# Reshaping a minibinder against an F420-dependent oxidoreductase

A site that mixes exposed hydrocarbon, charged side chains and accessible backbone asks a binder for several kinds of chemistry at once: nonpolar packing, complementary charge and well-aimed hydrogen bonds. Such was the site on this target, a TIGR03618 family F420-dependent PPOX class oxidoreductase from the Terrabacteria group.

Target sequence: MGMANQRSQVVMSPDEVDTFLTQQRSSTVATMGPNGQVHLVAMWYAWLDGHVWLETKAKSQKVVNLRRDPRMSFLVETGHTYDQLRGVSLEGNGVVVDDEKTVWDVCVNVFERYNAPYTEELRPFVELMAKNRVVVRLDVDRVRSWDHRKLGLDPLELGGSTAAFLD

Starting binder, 66 residues in three helices: GPSLEALRIFMRALLQLGNSDDPDGNALDEEEFEEHMAFLKQYFTEEELLKAKDEVSAELKEEAKQ

The predicted pose of the binder on its target:
Amino acid sequence: MGMANQRSQVVMSPDEVDTFLTQQRSSTVATMGPNGQVHLVAMWYAWLDGHVWLETKAKSQKVVNLRRDPRMSFLVETGHTYDQLRGVSLEGNGVVVDDEKTVWDVCVNVFERYNAPYTEELRPFVELMAKNRVVVRLDVDRVRSWDHRKLGLDPLELGGSTAAFLD
Amino acid sequence: GPSLEALRIFMRALLQLGNSDDPDGNALDEEEFEEHMAFLKQYFTEEELLKAKDEVSAELKEEAKQ
């Protein structure tokens, strides 16, 4: 069985990508730093209106990078054994947006994903958390995904020198 | 004013972000953290804030064991 055949077997459908991004928590975001050095940062993210969004400090290096060169990559993955590996990799351009309504909607989505359902009682807290923030919309050019659970393998044991540190 | 339950929700958000000078992370820096605490003092007593902080910290530590 060739690599292309196995790769197509594990590709997520659009609905599976939606479910995965809804359920996962931390991402790795790549932007183009000075002199072509790739900048990586771990980020919580919004999944809203069919887009990945970042809510981030207006002065952060990732925003400085994106204003100069909009190329951005985004990765979410999980799993410790080959039969359980899952991930979504998105490539495209990050658009920095500072419109107050858009910033608010994204910040509320991030708040709900990681903290609690939004209620109007929480408004002043979320407003404070959104202060001095911009948002980045990832305009996706390419999606790559994998879900090794589709291979139908028997459960593999977690092995190797790192296993003791995971449980 | 906001309830004690709203305080606990917000305190949980603050403690998970932490106090950090990481300019590229999304964590609150020290100045931002102090602004948030000053804001909370407009609505809650120091006893209420300390109790919420202690209870949420214990919850987060217990979750980290799992």

Every structure and outcome here was computed, and none was tested by experiment. Each round made one or two replacements in the baseline, meaning the best design up to that point. Residues belong to the binder unless marked as the target's.

## Round 1: D22A and H36Y

The sequence containing D22A and H36Y was predicted to bind more tightly than the starting design. In the loop after helix 1, D22 had only grazed target K57, whereas A22 rested against target W44. Neighbouring P23 settled onto target A42, M43 and W44, while D24 let go of target Q61. In helix 2, Y36 covered target L128 and M129, as histidine had.

Removing a charge may have let the loop approach a nonpolar surface, though neither replacement was tested alone. Both entered the baseline.

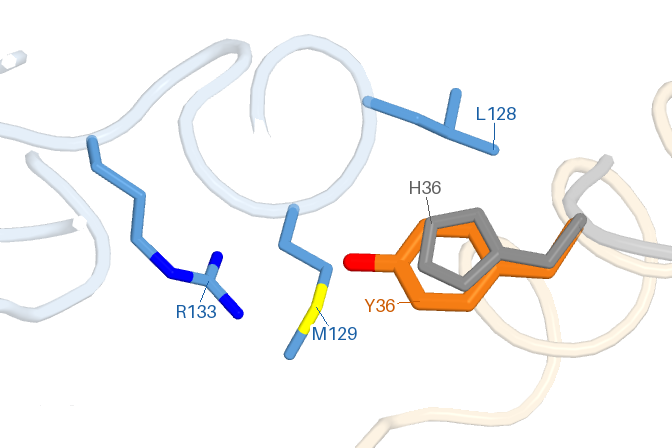
H36Y beside target L128, M129 and R133, with the old side chain gray, the new one orange and target residues blue. Dashes in these pictures mark polar contacts in a single prediction; the text follows the consensus of the predictions, so the two can differ.

## Round 2: A13L

Carrying A13L, the binder was expected to bind about as well as the baseline. In helix 1, alanine had touched target N115, and leucine also reached target F111 and M129. F10 gained target L128, but I9 lost target F111. The larger side chain seemed mainly to redistribute the packing, and alanine stayed.

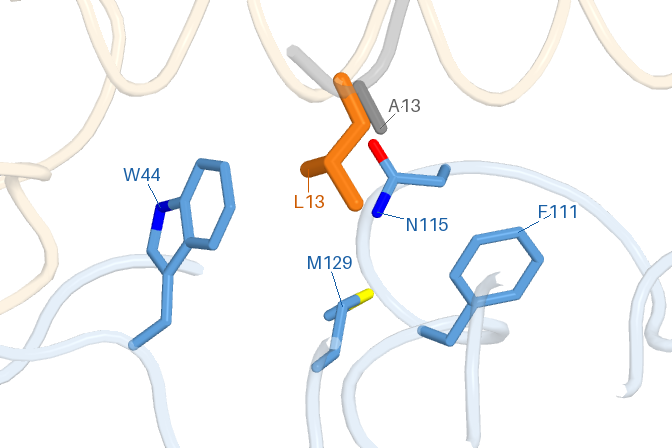
A13L among target W44, F111, N115 and M129.

## Round 3: F10V and N26L

The binder bearing F10V and N26L underperformed the baseline in predicted binding. In helix 1, valine kept phenylalanine's contact with target F125 but not with target M129. In the loop, L26 still lay against target W44, but its hydrocarbon side chain could not make asparagine's hydrogen bond to that residue's backbone.

G25 also lost its backbone hydrogen bond with target A42, and A22 and P23 lost packing. A loosened loop may have outweighed gains elsewhere, although the smaller valine could share the blame. Neither replacement was kept.

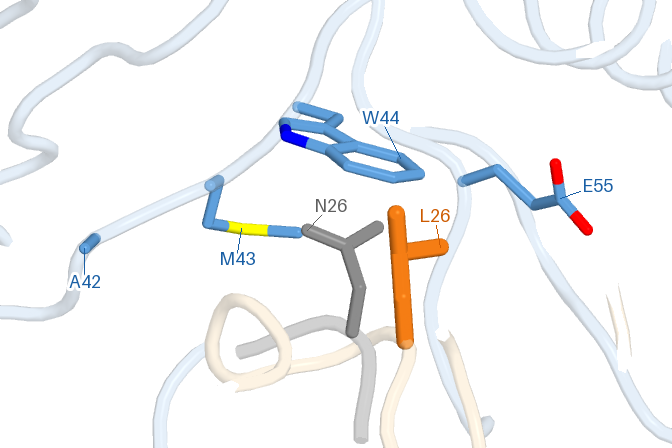
N26L beside target A42, M43, W44 and E55.

## Round 4: A13N and P23V

What A13N and P23V produced was weaker predicted binding. N13 added a hydrogen bond to the existing contact with target N115. V23, however, only brushed target A42, where proline had fitted against target A42, M43 and W44, and A22 came away from the tryptophan too. Proline's ring restricts the backbone, so it plausibly supplied both shape and contact surface. The pair was discarded.

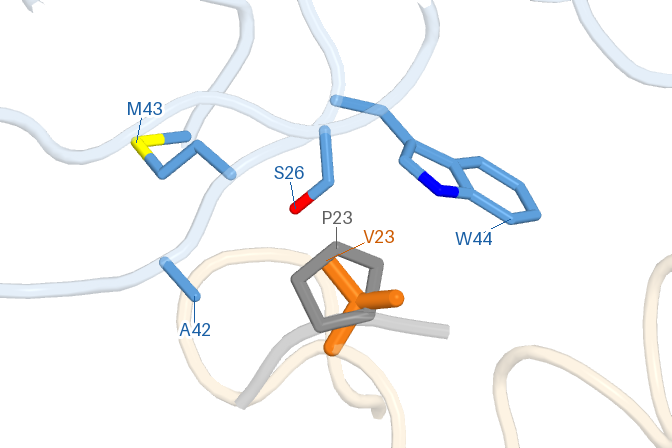
P23V near target S26, A42, M43 and W44.

## Round 5: Q16W and E35I

The sequence containing Q16W and E35I was modelled as binding far more loosely. In helix 1, W16 leaned on target W44, which glutamine had scarcely reached. In helix 2, E35 had lain along target L128 and formed a salt bridge with target K131, whereas isoleucine kept only a faint touch on the leucine.

Glutamate offers a nonpolar stem and a charged tip, a combination that may suit this spot, though the bulky tryptophan could also have carried a cost. The baseline stood.

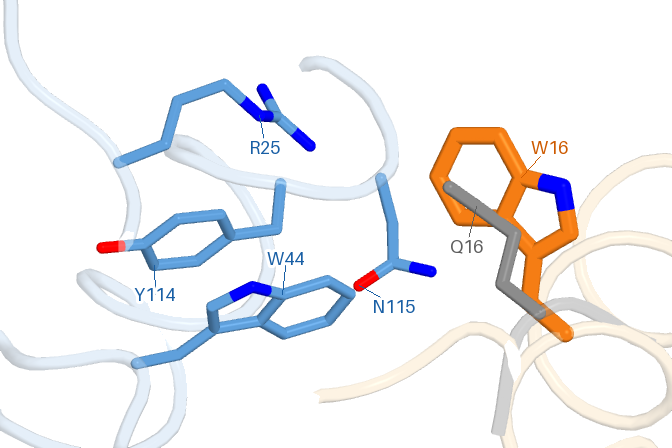
Q16W near target R25, W44, Y114 and N115.

## Round 6: S3H

Carrying S3H, the binder was predicted to bind worse than the baseline. Just before helix 1, serine had hydrogen-bonded to target E121 through both backbone and side chain. Histidine hardly met that glutamate, while P2 lost target F125 and E35 lost target L128. A small hydroxyl probably let the carboxylate nestle near the backbone in a way that a ring could not. Serine remained.

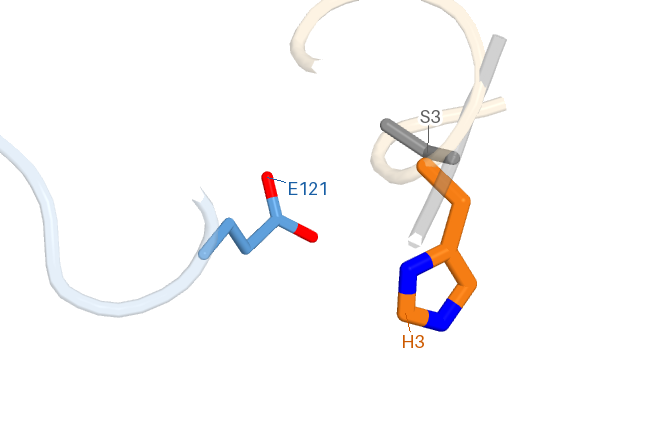
S3H beside target E121.

## Round 7: D29G

The binder bearing D29G performed like the baseline in the predictions. Loop residue D29 had formed a salt bridge with target K57, which glycine merely skimmed. That bridge appeared dispensable, perhaps because charge pairs near water often gain little over being separately hydrated. With no advantage to glycine, aspartate was retained.

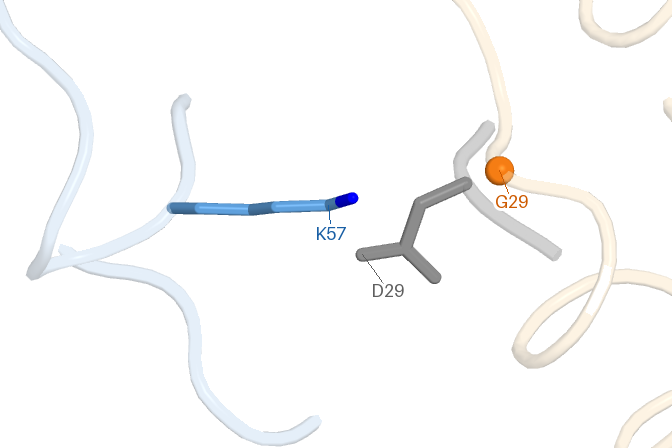
D29G beside target K57.

## Round 8: A6Q and G25I

Together, A6Q and G25I produced far weaker predicted binding. A6 in helix 1 had sat against target E121, and loop residue G25 had made a backbone-to-backbone hydrogen bond with target A42. The variant could not be placed reliably on the target, so its contacts were unknown.

Glycine fits spaces and backbone angles that branched isoleucine cannot, which offers one explanation, and crowding by glutamine offers another. Both replacements were dropped.

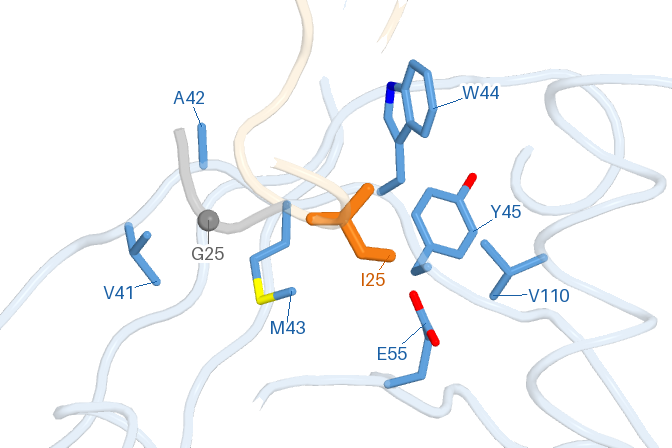
G25I laid onto the earlier design's pose, among target residues including V41, A42, M43 and W44.

## Round 9: F10M and E48Q

The sequence containing F10M and E48Q was computed to bind more tightly. Methionine kept target F125 and exchanged target M129 for L122. I9 gained target A116, A13 gained target F125 and Q16 gained target W44, although P2 and L40 left target F125.

A flexible nonpolar chain may have helped helix 1 settle. Position 48 in helix 3 made no lasting target contact in either form, but an effect of removing its charge could not be excluded. Both replacements were carried forward.

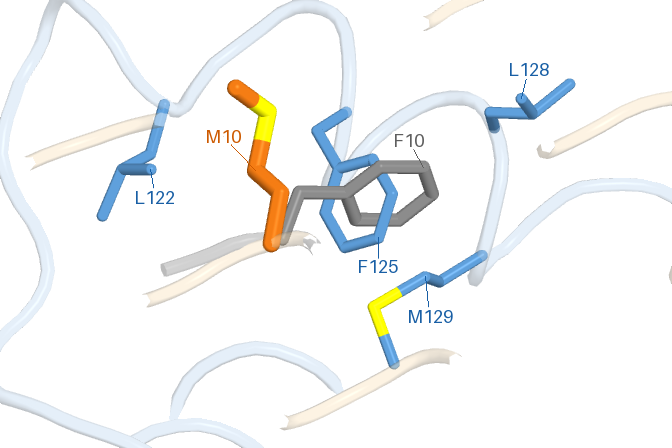
F10M among target L122, F125, L128 and M129.

## Round 10: D29M and E32L

Carrying D29M and E32L, the binder was expected to bind far worse than the baseline. D29 had paired with target K57, and E32 in helix 2 with target K57 and R133. Methionine found no stable partner, and leucine only grazed the arginine. The binder shifted, and G25 and N26 lost their hydrogen bonds to the target backbone.

Since D29G had been tolerated, the likelier cause was losing E32, or removing both acids from this basic patch at once. Both acids stayed.

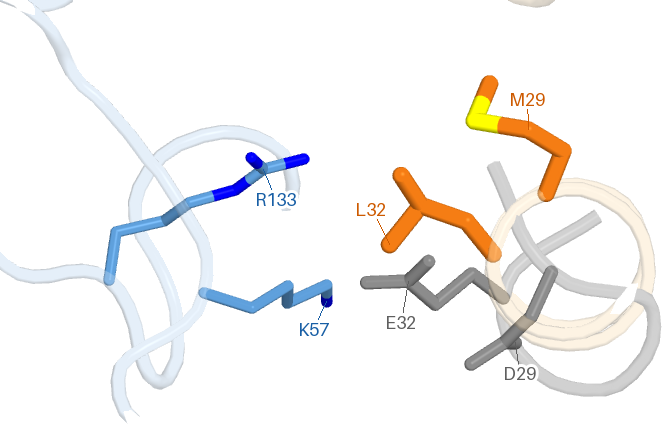
E32L and D29M beside target K57 and R133.

## Round 11: L14V

The binder bearing L14V outperformed the baseline in predicted binding. Leucine at this helix 1 position had made no consistent target contact, yet the smaller valine met target F125. Valine branches close to the backbone, and that shape may have fitted the aromatic ring better. Made alone, this replacement could be credited with the gain, and it joined the baseline.

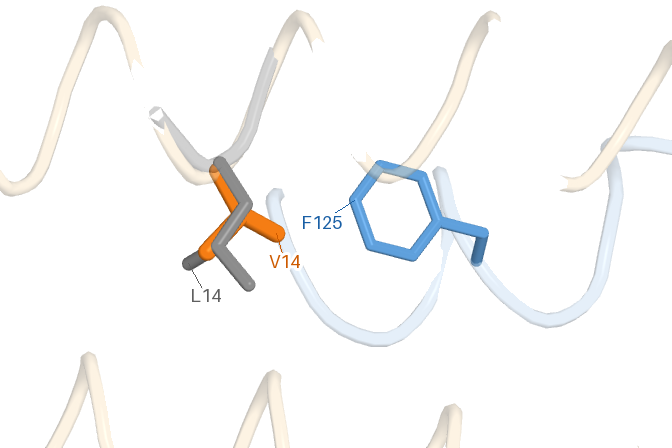
L14V beside target F125.

## Round 12: F39R

What F39R produced was weaker modelled binding. In helix 2, phenylalanine had covered target P124, F125 and L128. Arginine still lay against the latter two and hydrogen-bonded to the proline's backbone. Around target F125, P2 and L40 regained contact while A13 and V14 lost it. The new contacts apparently did not repay trading an aromatic ring for a charge on a nonpolar patch, and F39 was kept.

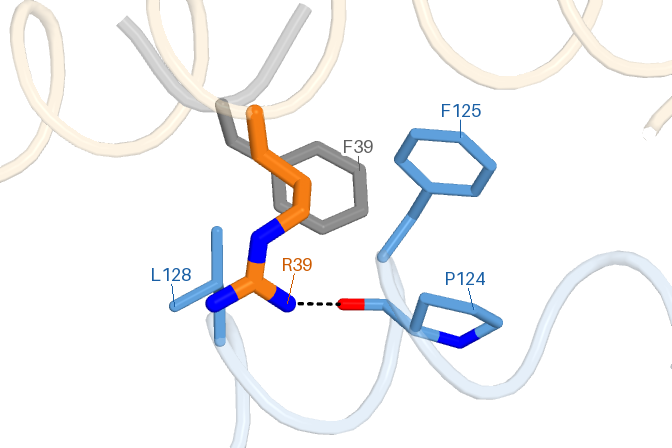
F39R against target P124, F125 and L128.

## Round 13: E35D and F39G

The sequence containing E35D and F39G was predicted to bind more loosely. Aspartate preserved the charge but, being one carbon shorter, held neither target K131 nor L128. Glycine reduced phenylalanine's broad coverage to a glancing contact with target L128, and Q16 lost target W44. Lost reach at either position could explain the result. Neither replacement was adopted.

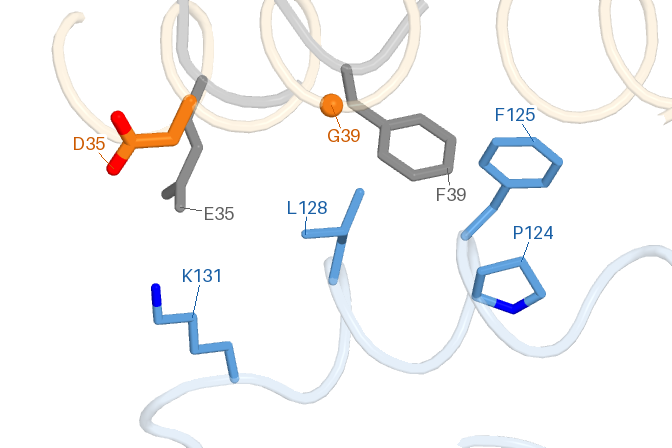
F39G and E35D near target P124, F125, L128 and K131.

## Round 14: R12S and A22D

Carrying R12S and A22D, the binder was computed to bind far worse than the baseline. In helix 1, serine gave up arginine's marginal contact with target N115. The restored D22 left target W44, where alanine had rested, and only brushed target V41. The binder moved, and P23 lost target A42, M43 and W44, although D24 found polar partners in target H39 and K62.

This mirrored round 1 and again suggested that aspartate disturbed the loop's seating, though neither round isolated it. The baseline was unchanged.

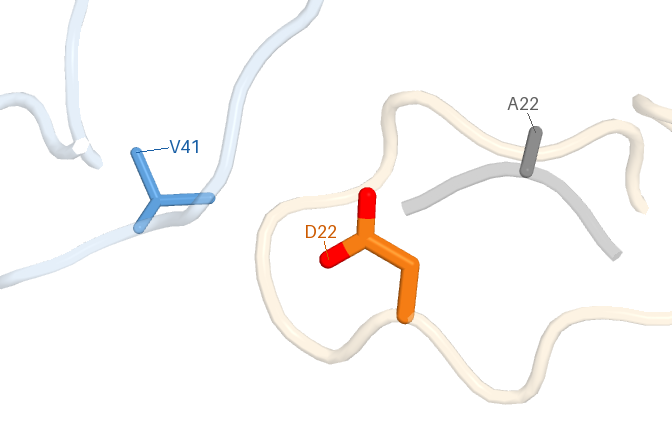
A22D near target V41, with the old binder laid onto the new pose.

## Round 15: E62A

The binder bearing E62A matched the baseline in predicted binding, or nearly so. Neither glutamate nor alanine at this helix 3 position engaged the target consistently, which probably explained the indifference. E62 stayed.

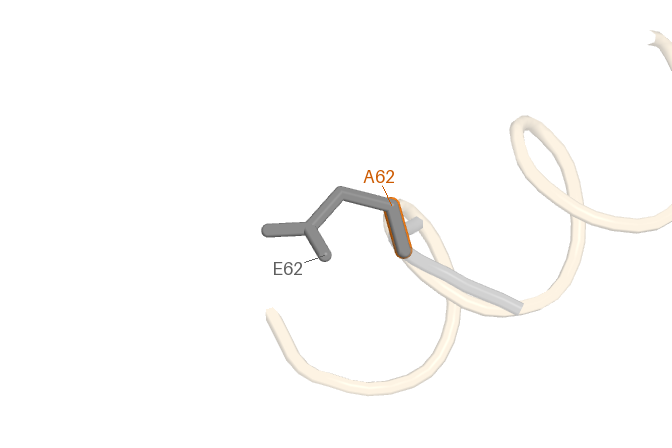
E62A, with no target residue close enough to draw.

## Round 16: A27R and A38D

A27R and A38D left predicted binding essentially unaltered. Loop position 27 only skimmed target K57, whether alanine or arginine, and position 38 in helix 2 had no regular partner before or after. The new charges presumably remained in water, and neither was carried forward.

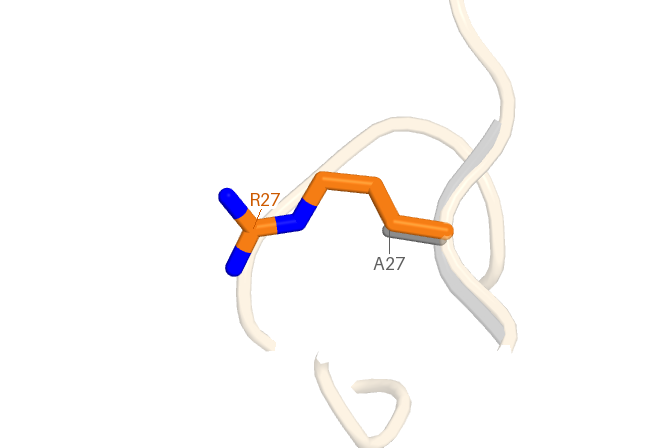
A27R, with no target residue near enough to show.

## Round 17: G18A and L49V

The sequence containing G18A and L49V was expected to bind about as tightly as the baseline. Position 18 in helix 1 and position 49 in helix 3 lacked persistent target contacts in either form. A13 picked up target N115 without evident benefit, and the baseline was retained.

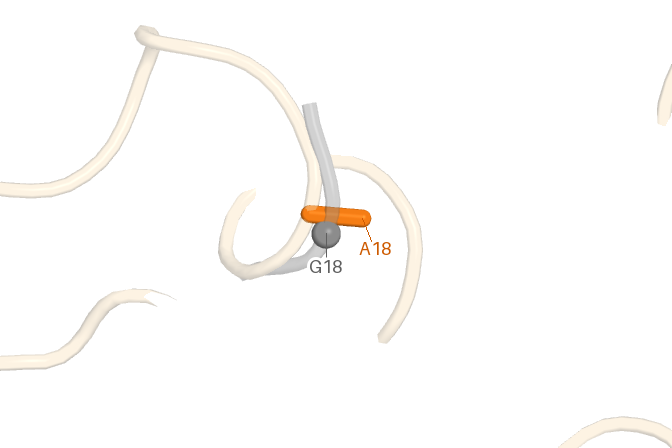
G18A, with no target residue within drawing range.

## The final design

The best design was the baseline set in round 11, carrying F10M, L14V, D22A, H36Y and E48Q. It was predicted to bind far better than the start, with a confidently modelled interface.

Final sequence: GPSLEALRIMMRAVLQLGNSDAPDGNALDEEEFEEYMAFLKQYFTEEQLLKAKDEVSAELKEEAKQ

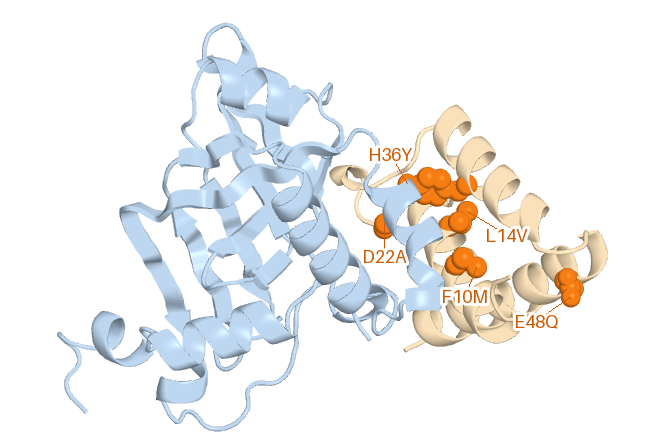
The final complex, with the target pale blue, the binder pale orange and side chains that differ from the start as orange spheres.

## What this target wants from a binder

The predictions favored well-fitted nonpolar coverage of the target surface around L122, F125, L128 and M129. I9, M10, A13 and V14 supplied aliphatic side chains, while Y36 and F39 supplied rings. Extra bulk at position 13 brought no gain, and arginine at 39 was disfavored.

Along target A42, M43 and W44, they favored a closely seated loop: small, uncharged A22, rigid P23, and G25 and N26 hydrogen-bonded to the target backbone. That evidence came from paired replacements, so it supported the arrangement more firmly than any single residue.

The favored polar partners were a small hydrogen-bond donor at position 3 for target E121, glutamate at 32 for target K57 and R133, and glutamate at 35 for target K131. The salt bridge from D29 appeared optional. The changes to avoid were those that unseated the loop or stripped these glutamates of charge or reach, even when new contacts appeared elsewhere.